Target, a biotin attachment protein from Thermoprotei (possibly a single domain of it): MIREIVVPKDLWPRRGDWRGKIINIYVSEGDKVSSGDQLFEIEIEKAVLVIESEHNGVIKKILVKPGDDVRPGDPVMIIETSDD

Starting binder, a nanobody of 119 residues, numbered sequentially rather than by an antibody scheme: EVQLVESGGGVVQPGGSLRLSCAASGSIRSIPSMAWYRQAPGKQRELVALITRKGKDYSADSVKGRFTISRVNAKDTVYLQMNSLRPEDTALYYCYMRSFDGDGWREYWGQGTLVTVSS

The site combined strands, bearing target I2, E4, K60, K61 and I78, with loops bearing L63 and the stretch from R71 to P75. The binder began with three salt bridges: R98 to target E4, R53 to target D74, and D61 to target K60. All structures and outcomes described here were computed, and none was measured.

## Mutant 1: S30G and D103F

With S30G and D103F, predicted binding stayed about where it was, and neither swap was kept. In CDR1, glycine gave up the serine's hydrogen bond to target R71. In CDR3, the aspartate had made no lasting contact, and phenylalanine only grazed target G16. Both positions appeared to be peripheral.

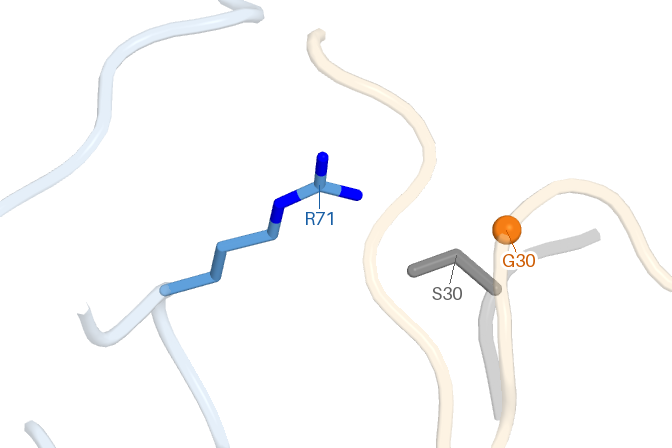
S30G beside target R71, with the old side chain in gray, the new one in orange and target residues in blue. Here and below, any dashes link polar atoms that lie close in one sampled model; the discussion ignores those that don't recur across predictions.

## Mutant 2: L50K and F100M

When L50K and F100M were modeled, the complex was greatly destabilized, and both were discarded. L50 in CDR2 had rested against target E4 and P75, and F100 in CDR3 against target W12 and P72. The mutant could not be placed reliably, so its contacts were unknown. Burying a lysine's charge was a plausible cause, but the swaps were not separated here.

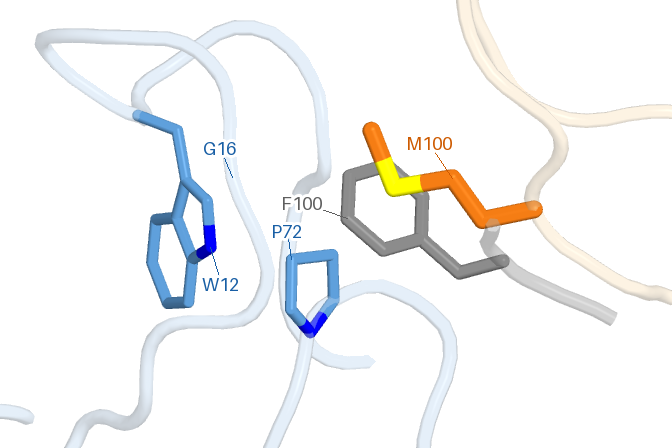
F100M overlaid on the earlier design's pose, with target W12, G16 and P72.

## Mutant 3: Y58L and R98Y

Given Y58L and R98Y, predicted binding dropped, and the starting design remained the best design so far. In CDR2, leucine kept the tyrosine's contacts with target K61 and I78 but missed I2. In CDR3, Y98 lost the salt bridge to target E4, instead lying against K9, P72 and G73 and hydrogen-bonding to the K9 backbone. The whole binder shifted, bringing its Q44 and L47 against the target's N-terminal residues. Either swap could have contributed to the decline.

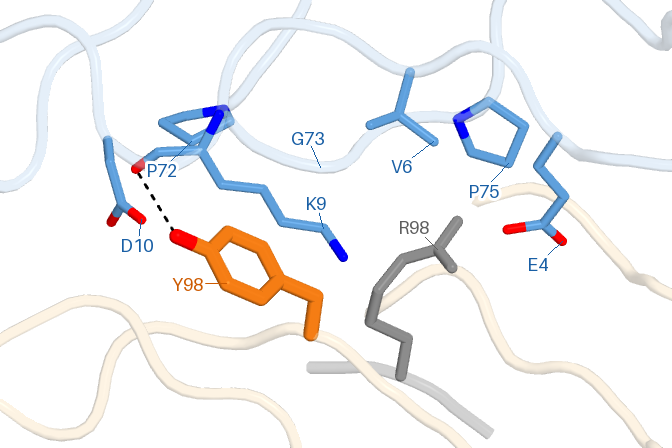
R98Y among target E4, V6, K9, D10, P72, G73 and P75.

## Mutant 4: D57Q

For D57Q, computed binding was little changed, and the swap was left behind. Both side chains at this CDR2 position only skimmed target K61 and L63, so removing the charge probably mattered little. Binder R53 gained contact with target R71, and binder K54 a hydrogen bond to the target's D69 backbone, without clear benefit.

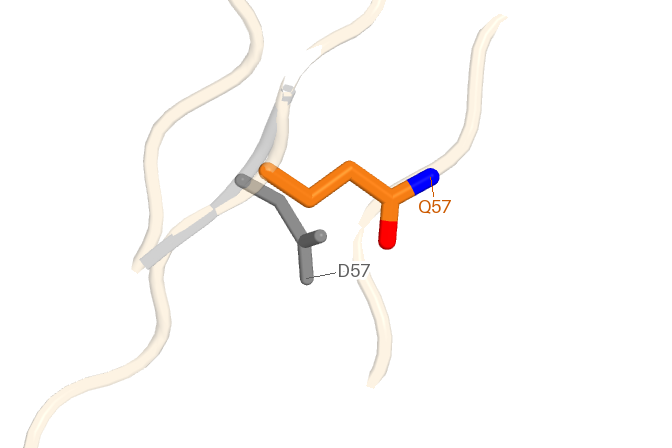
D57Q, with no target residue near enough to be drawn.

## Mutant 5: Y58W

Modeling Y58W left the complex about as stable as before, so tyrosine stayed. Tryptophan covered the same target residues, I2, K61 and I78. This largely nonpolar patch seemed to accept either aromatic ring, but the larger one found no new partner.

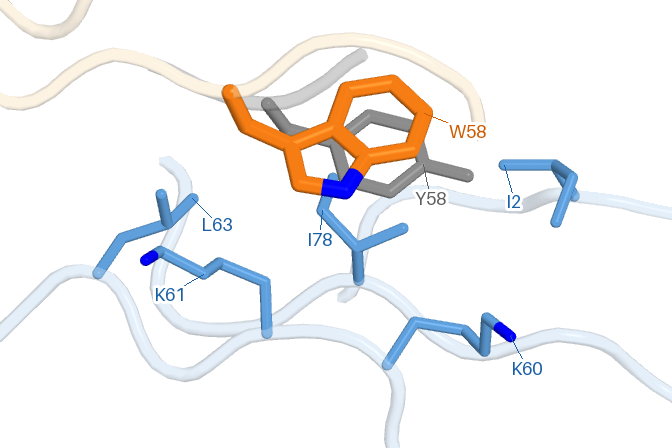
Y58W with target I2, K60, K61, L63 and I78.

## Mutant 6: F100L

Predicted binding rose with F100L, which became the best design so far. Phenylalanine had touched target W12 and P72, whereas leucine lay against R71 and P72. Binder R53 also came against target R71. A smaller, branched hydrophobe may have fitted this loop better, since proline and the carbon chain of arginine both offer nonpolar surface.

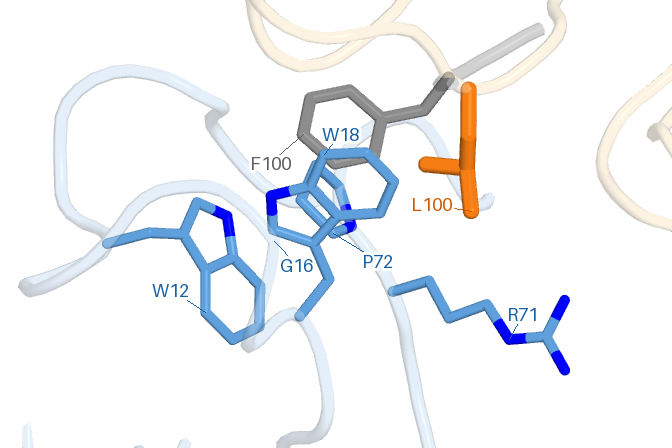
F100L with target W12, G16, W18, R71 and P72.

## Mutant 7: W105I

With W105I added, predicted binding got better, and the swap was carried forward alongside F100L. The CDR3 tryptophan had spanned target K9, P72 and G73, while isoleucine touched only P72 and G73. The backbone of binder I31 also gained a hydrogen bond to target R71. Removing bulk may have let the binder settle more comfortably against the target loop.

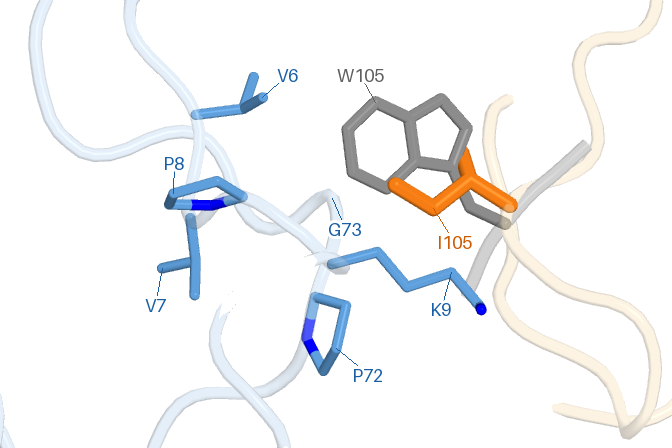
W105I with target V6, V7, P8, K9, P72 and G73.

## Mutant 8: L50R

When L50R was modeled, the complex was severely destabilized, and leucine was retained. No dependable binding arrangement emerged. Target E4 might have looked like a partner for arginine, but it was already paired with binder R98, and the leucine had also covered nonpolar target P75. Together with the earlier lysine mutant, this suggested that position 50 could not accommodate a long, charged side chain.

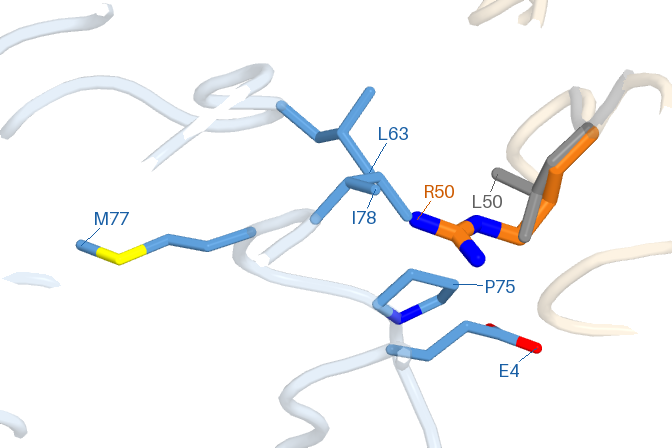
L50R superimposed on the earlier design's pose, with target E4, L63, P75, M77 and I78.

## Mutant 9: I31T and D103L

Given I31T and D103L, predicted binding stayed roughly level, and neither was adopted. Position 31 in CDR1 hydrogen-bonded to target R71 through its backbone, which threonine did equally. Position 103 traded a glancing contact with target K9 for one with R15. For a second time, a hydrophobe there found little to bury itself against.

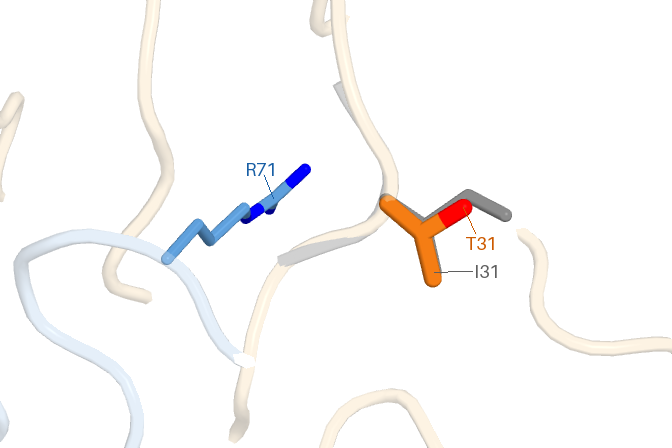
I31T beside target R71.

## Mutant 10: M34E and K56A

As for M34E with K56A, computed binding hardly moved, and the best design so far stood. Neither residue at CDR1 position 34 engaged the target consistently. In CDR2, alanine kept the contact with target L63 and removed a positive charge close to target K61. Binder S30 gained a hydrogen bond to target R71, while binder K54 lost its bond to the target's D69 backbone. Any relief from repulsion was either small or offset.

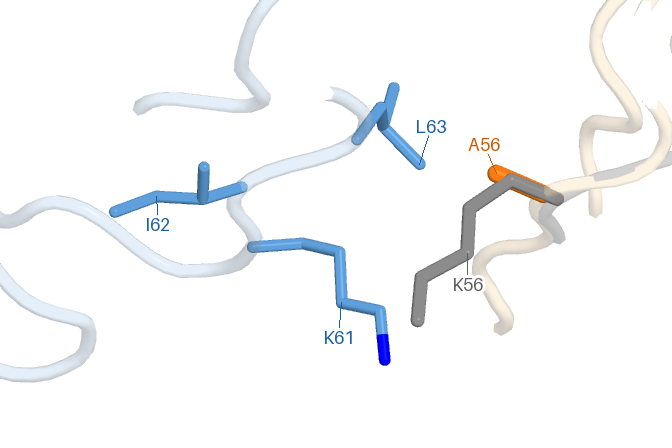
K56A with target K61, I62 and L63.

## Mutant 11: T52Y

In the model of T52Y, the complex was destabilized, so threonine stayed. This CDR2 residue had sat against target L63 and P75. Tyrosine kept both contacts, reached V64 and D74, and hydrogen-bonded to D74, yet binder I31 lost its backbone bond to target R71. The ring may have been too large to fit without disturbing the surrounding interface.

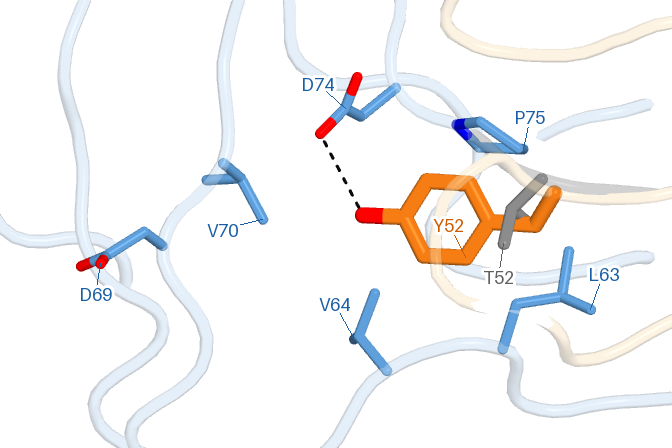
T52Y among target L63, V64, D69, V70, D74 and P75.

## Mutant 12: S33I

Predicted binding fell sharply with S33I, and the swap was rejected. The CDR1 serine had touched target P75, and isoleucine reached E4 as well. However, binder L50 came off target P75, and the hydrogen bonds from binder Y37 to target E4 and from binder I31 to target R71 disappeared. A new salt bridge between binder K54 and target D68 did not compensate. Isoleucine probably crowded a space suited to a small residue.

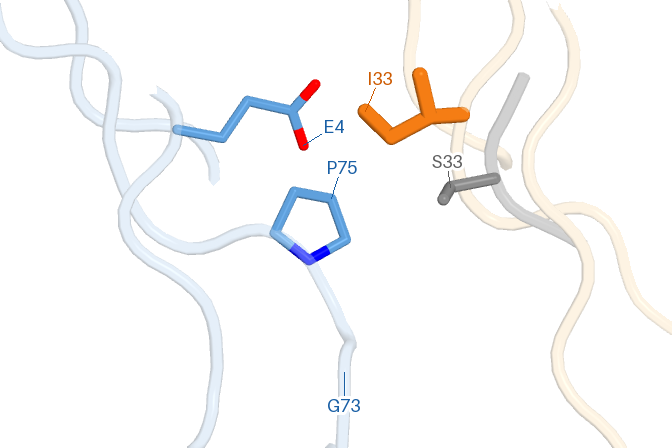
S33I with target E4, G73 and P75.

## Mutant 13: R98Y

With R98Y on its own, predicted binding got far worse, and arginine was kept. Tyrosine met target K9, P72 and G73 and hydrogen-bonded to the backbone of the last two, but the salt bridge to E4 was gone. Binder Y37 also lost its bond to target E4, and binder I105 came away from target P72 and G73. The ring apparently left the acid short of partners while displacing a useful neighbor.

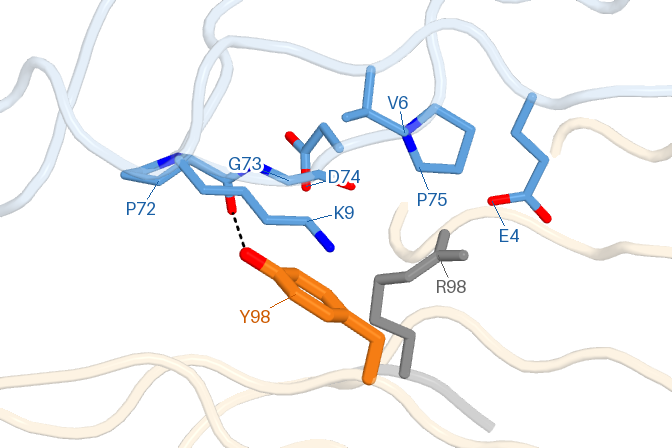
R98Y with target E4, V6, K9, P72, G73, D74 and P75.

## Mutant 14: R53V and D101I

When R53V and D101I were modeled, the complex lost stability, and neither was taken forward. R53 in CDR2 had lain against target R71, despite their like charges, and formed a salt bridge with D74. Valine made no lasting contact. In CDR3, D101 had only brushed target W18, and isoleucine lost even that. Several other contacts rearranged, but the missing salt bridge was the likeliest cause, although R53V was never tested alone.

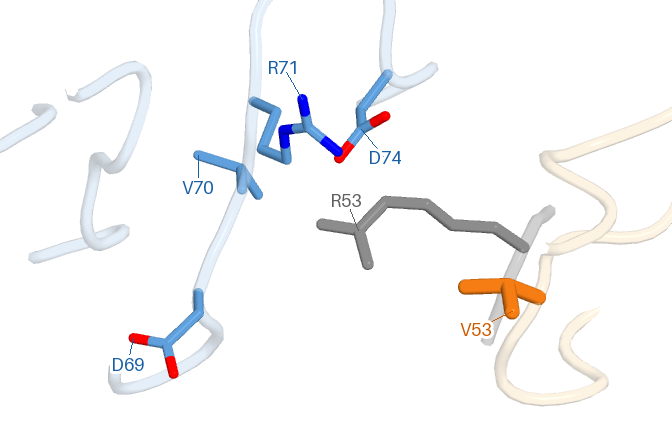
R53V with target D69, V70, R71 and D74.

## Mutant 15: P32L and K56A

Given P32L and K56A, predicted binding rose, and both joined the best design so far. The CDR1 proline had made no consistent contact, whereas leucine settled against target R71 and G73. Alanine again kept its contact with target L63 without the charge near K61. Binder S30 gained a hydrogen bond to target R71, while binder I31 and Y37 lost their bonds to the target. The earlier level result with K56A pointed toward the added leucine contact, but that mutant also carried M34E, so the credit belonged to the pair.

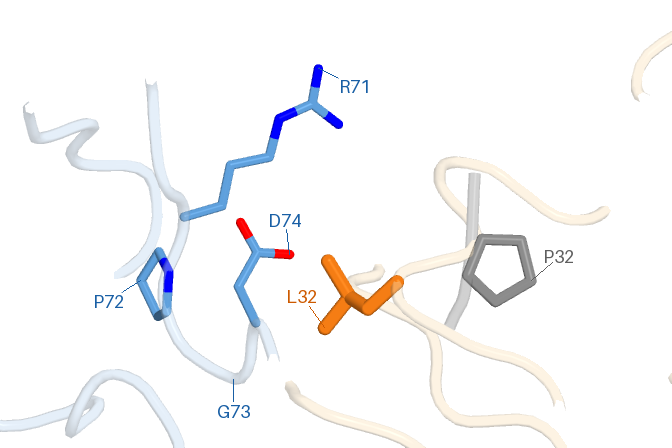
P32L with target R71, P72, G73 and D74.

## Mutant 16: T52K

For T52K, predicted binding got much worse, and the swap was dropped. Lysine kept the contacts with target L63 and P75, adding a salt bridge to D74 and a hydrogen bond to the P75 backbone. Meanwhile, binder R53 lost its own bridge to target D74, its contact with R71 and its bond to the D69 backbone. The lysine appeared to displace a better-placed partner. As with tyrosine, a larger residue here gained contacts at its neighbors' expense.

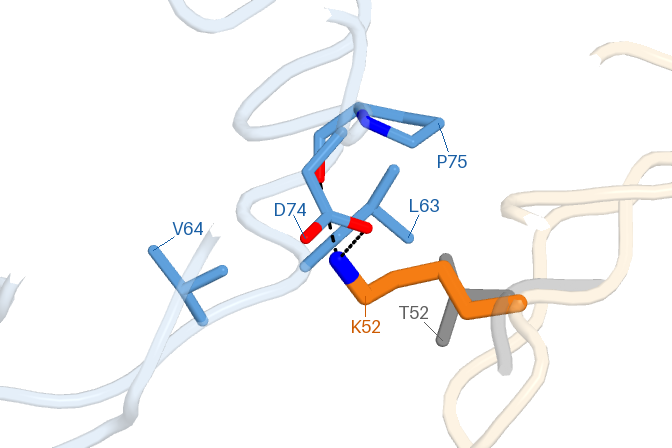
T52K with target L63, V64, D74 and P75.

## The final design and the target's preferences

The best design overall carried P32L, K56A, F100L and W105I. It had a confidently modeled interface and was predicted to bind far better than the start.

Final sequence: EVQLVESGGGVVQPGGSLRLSCAASGSIRSILSMAWYRQAPGKQRELVALITRKGADYSADSVKGRFTISRVNAKDTVYLQMNSLRPEDTALYYCYMRSLDGDGIREYWGQGTLVTVSS

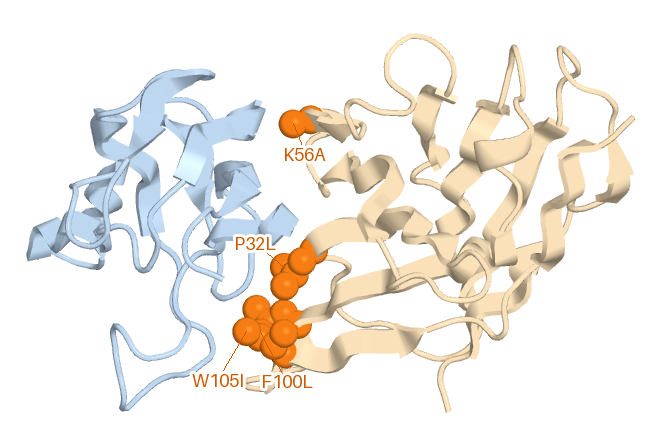
The whole final complex, with the target in pale blue, the binder in pale orange and the changed side chains as orange spheres.

The predictions favored medium-sized aliphatic side chains around target R71, P72 and G73. Leucine at binder position 100 and isoleucine at 105 each outperformed a large aromatic, and leucine at 32 helped in combination with alanine at 56. They also favored keeping binder R98 paired with target E4 and, less certainly, binder R53 with target D74. The salt bridge from binder D61 to target K60 was present in both the starting and final designs but was never tested.

Around target P75, the models preferred small residues at binder positions 33 and 52 and leucine at 50. Tyrosine or tryptophan at 58 suited target I2, K61 and I78, while the swaps tried at binder positions 30, 31, 34, 57 and 103 made little difference. The changes to avoid, by these predictions, were added bulk at 33 or 52, a long positive side chain at 50 or 52, and new contacts that came at the cost of either arginine's salt bridge.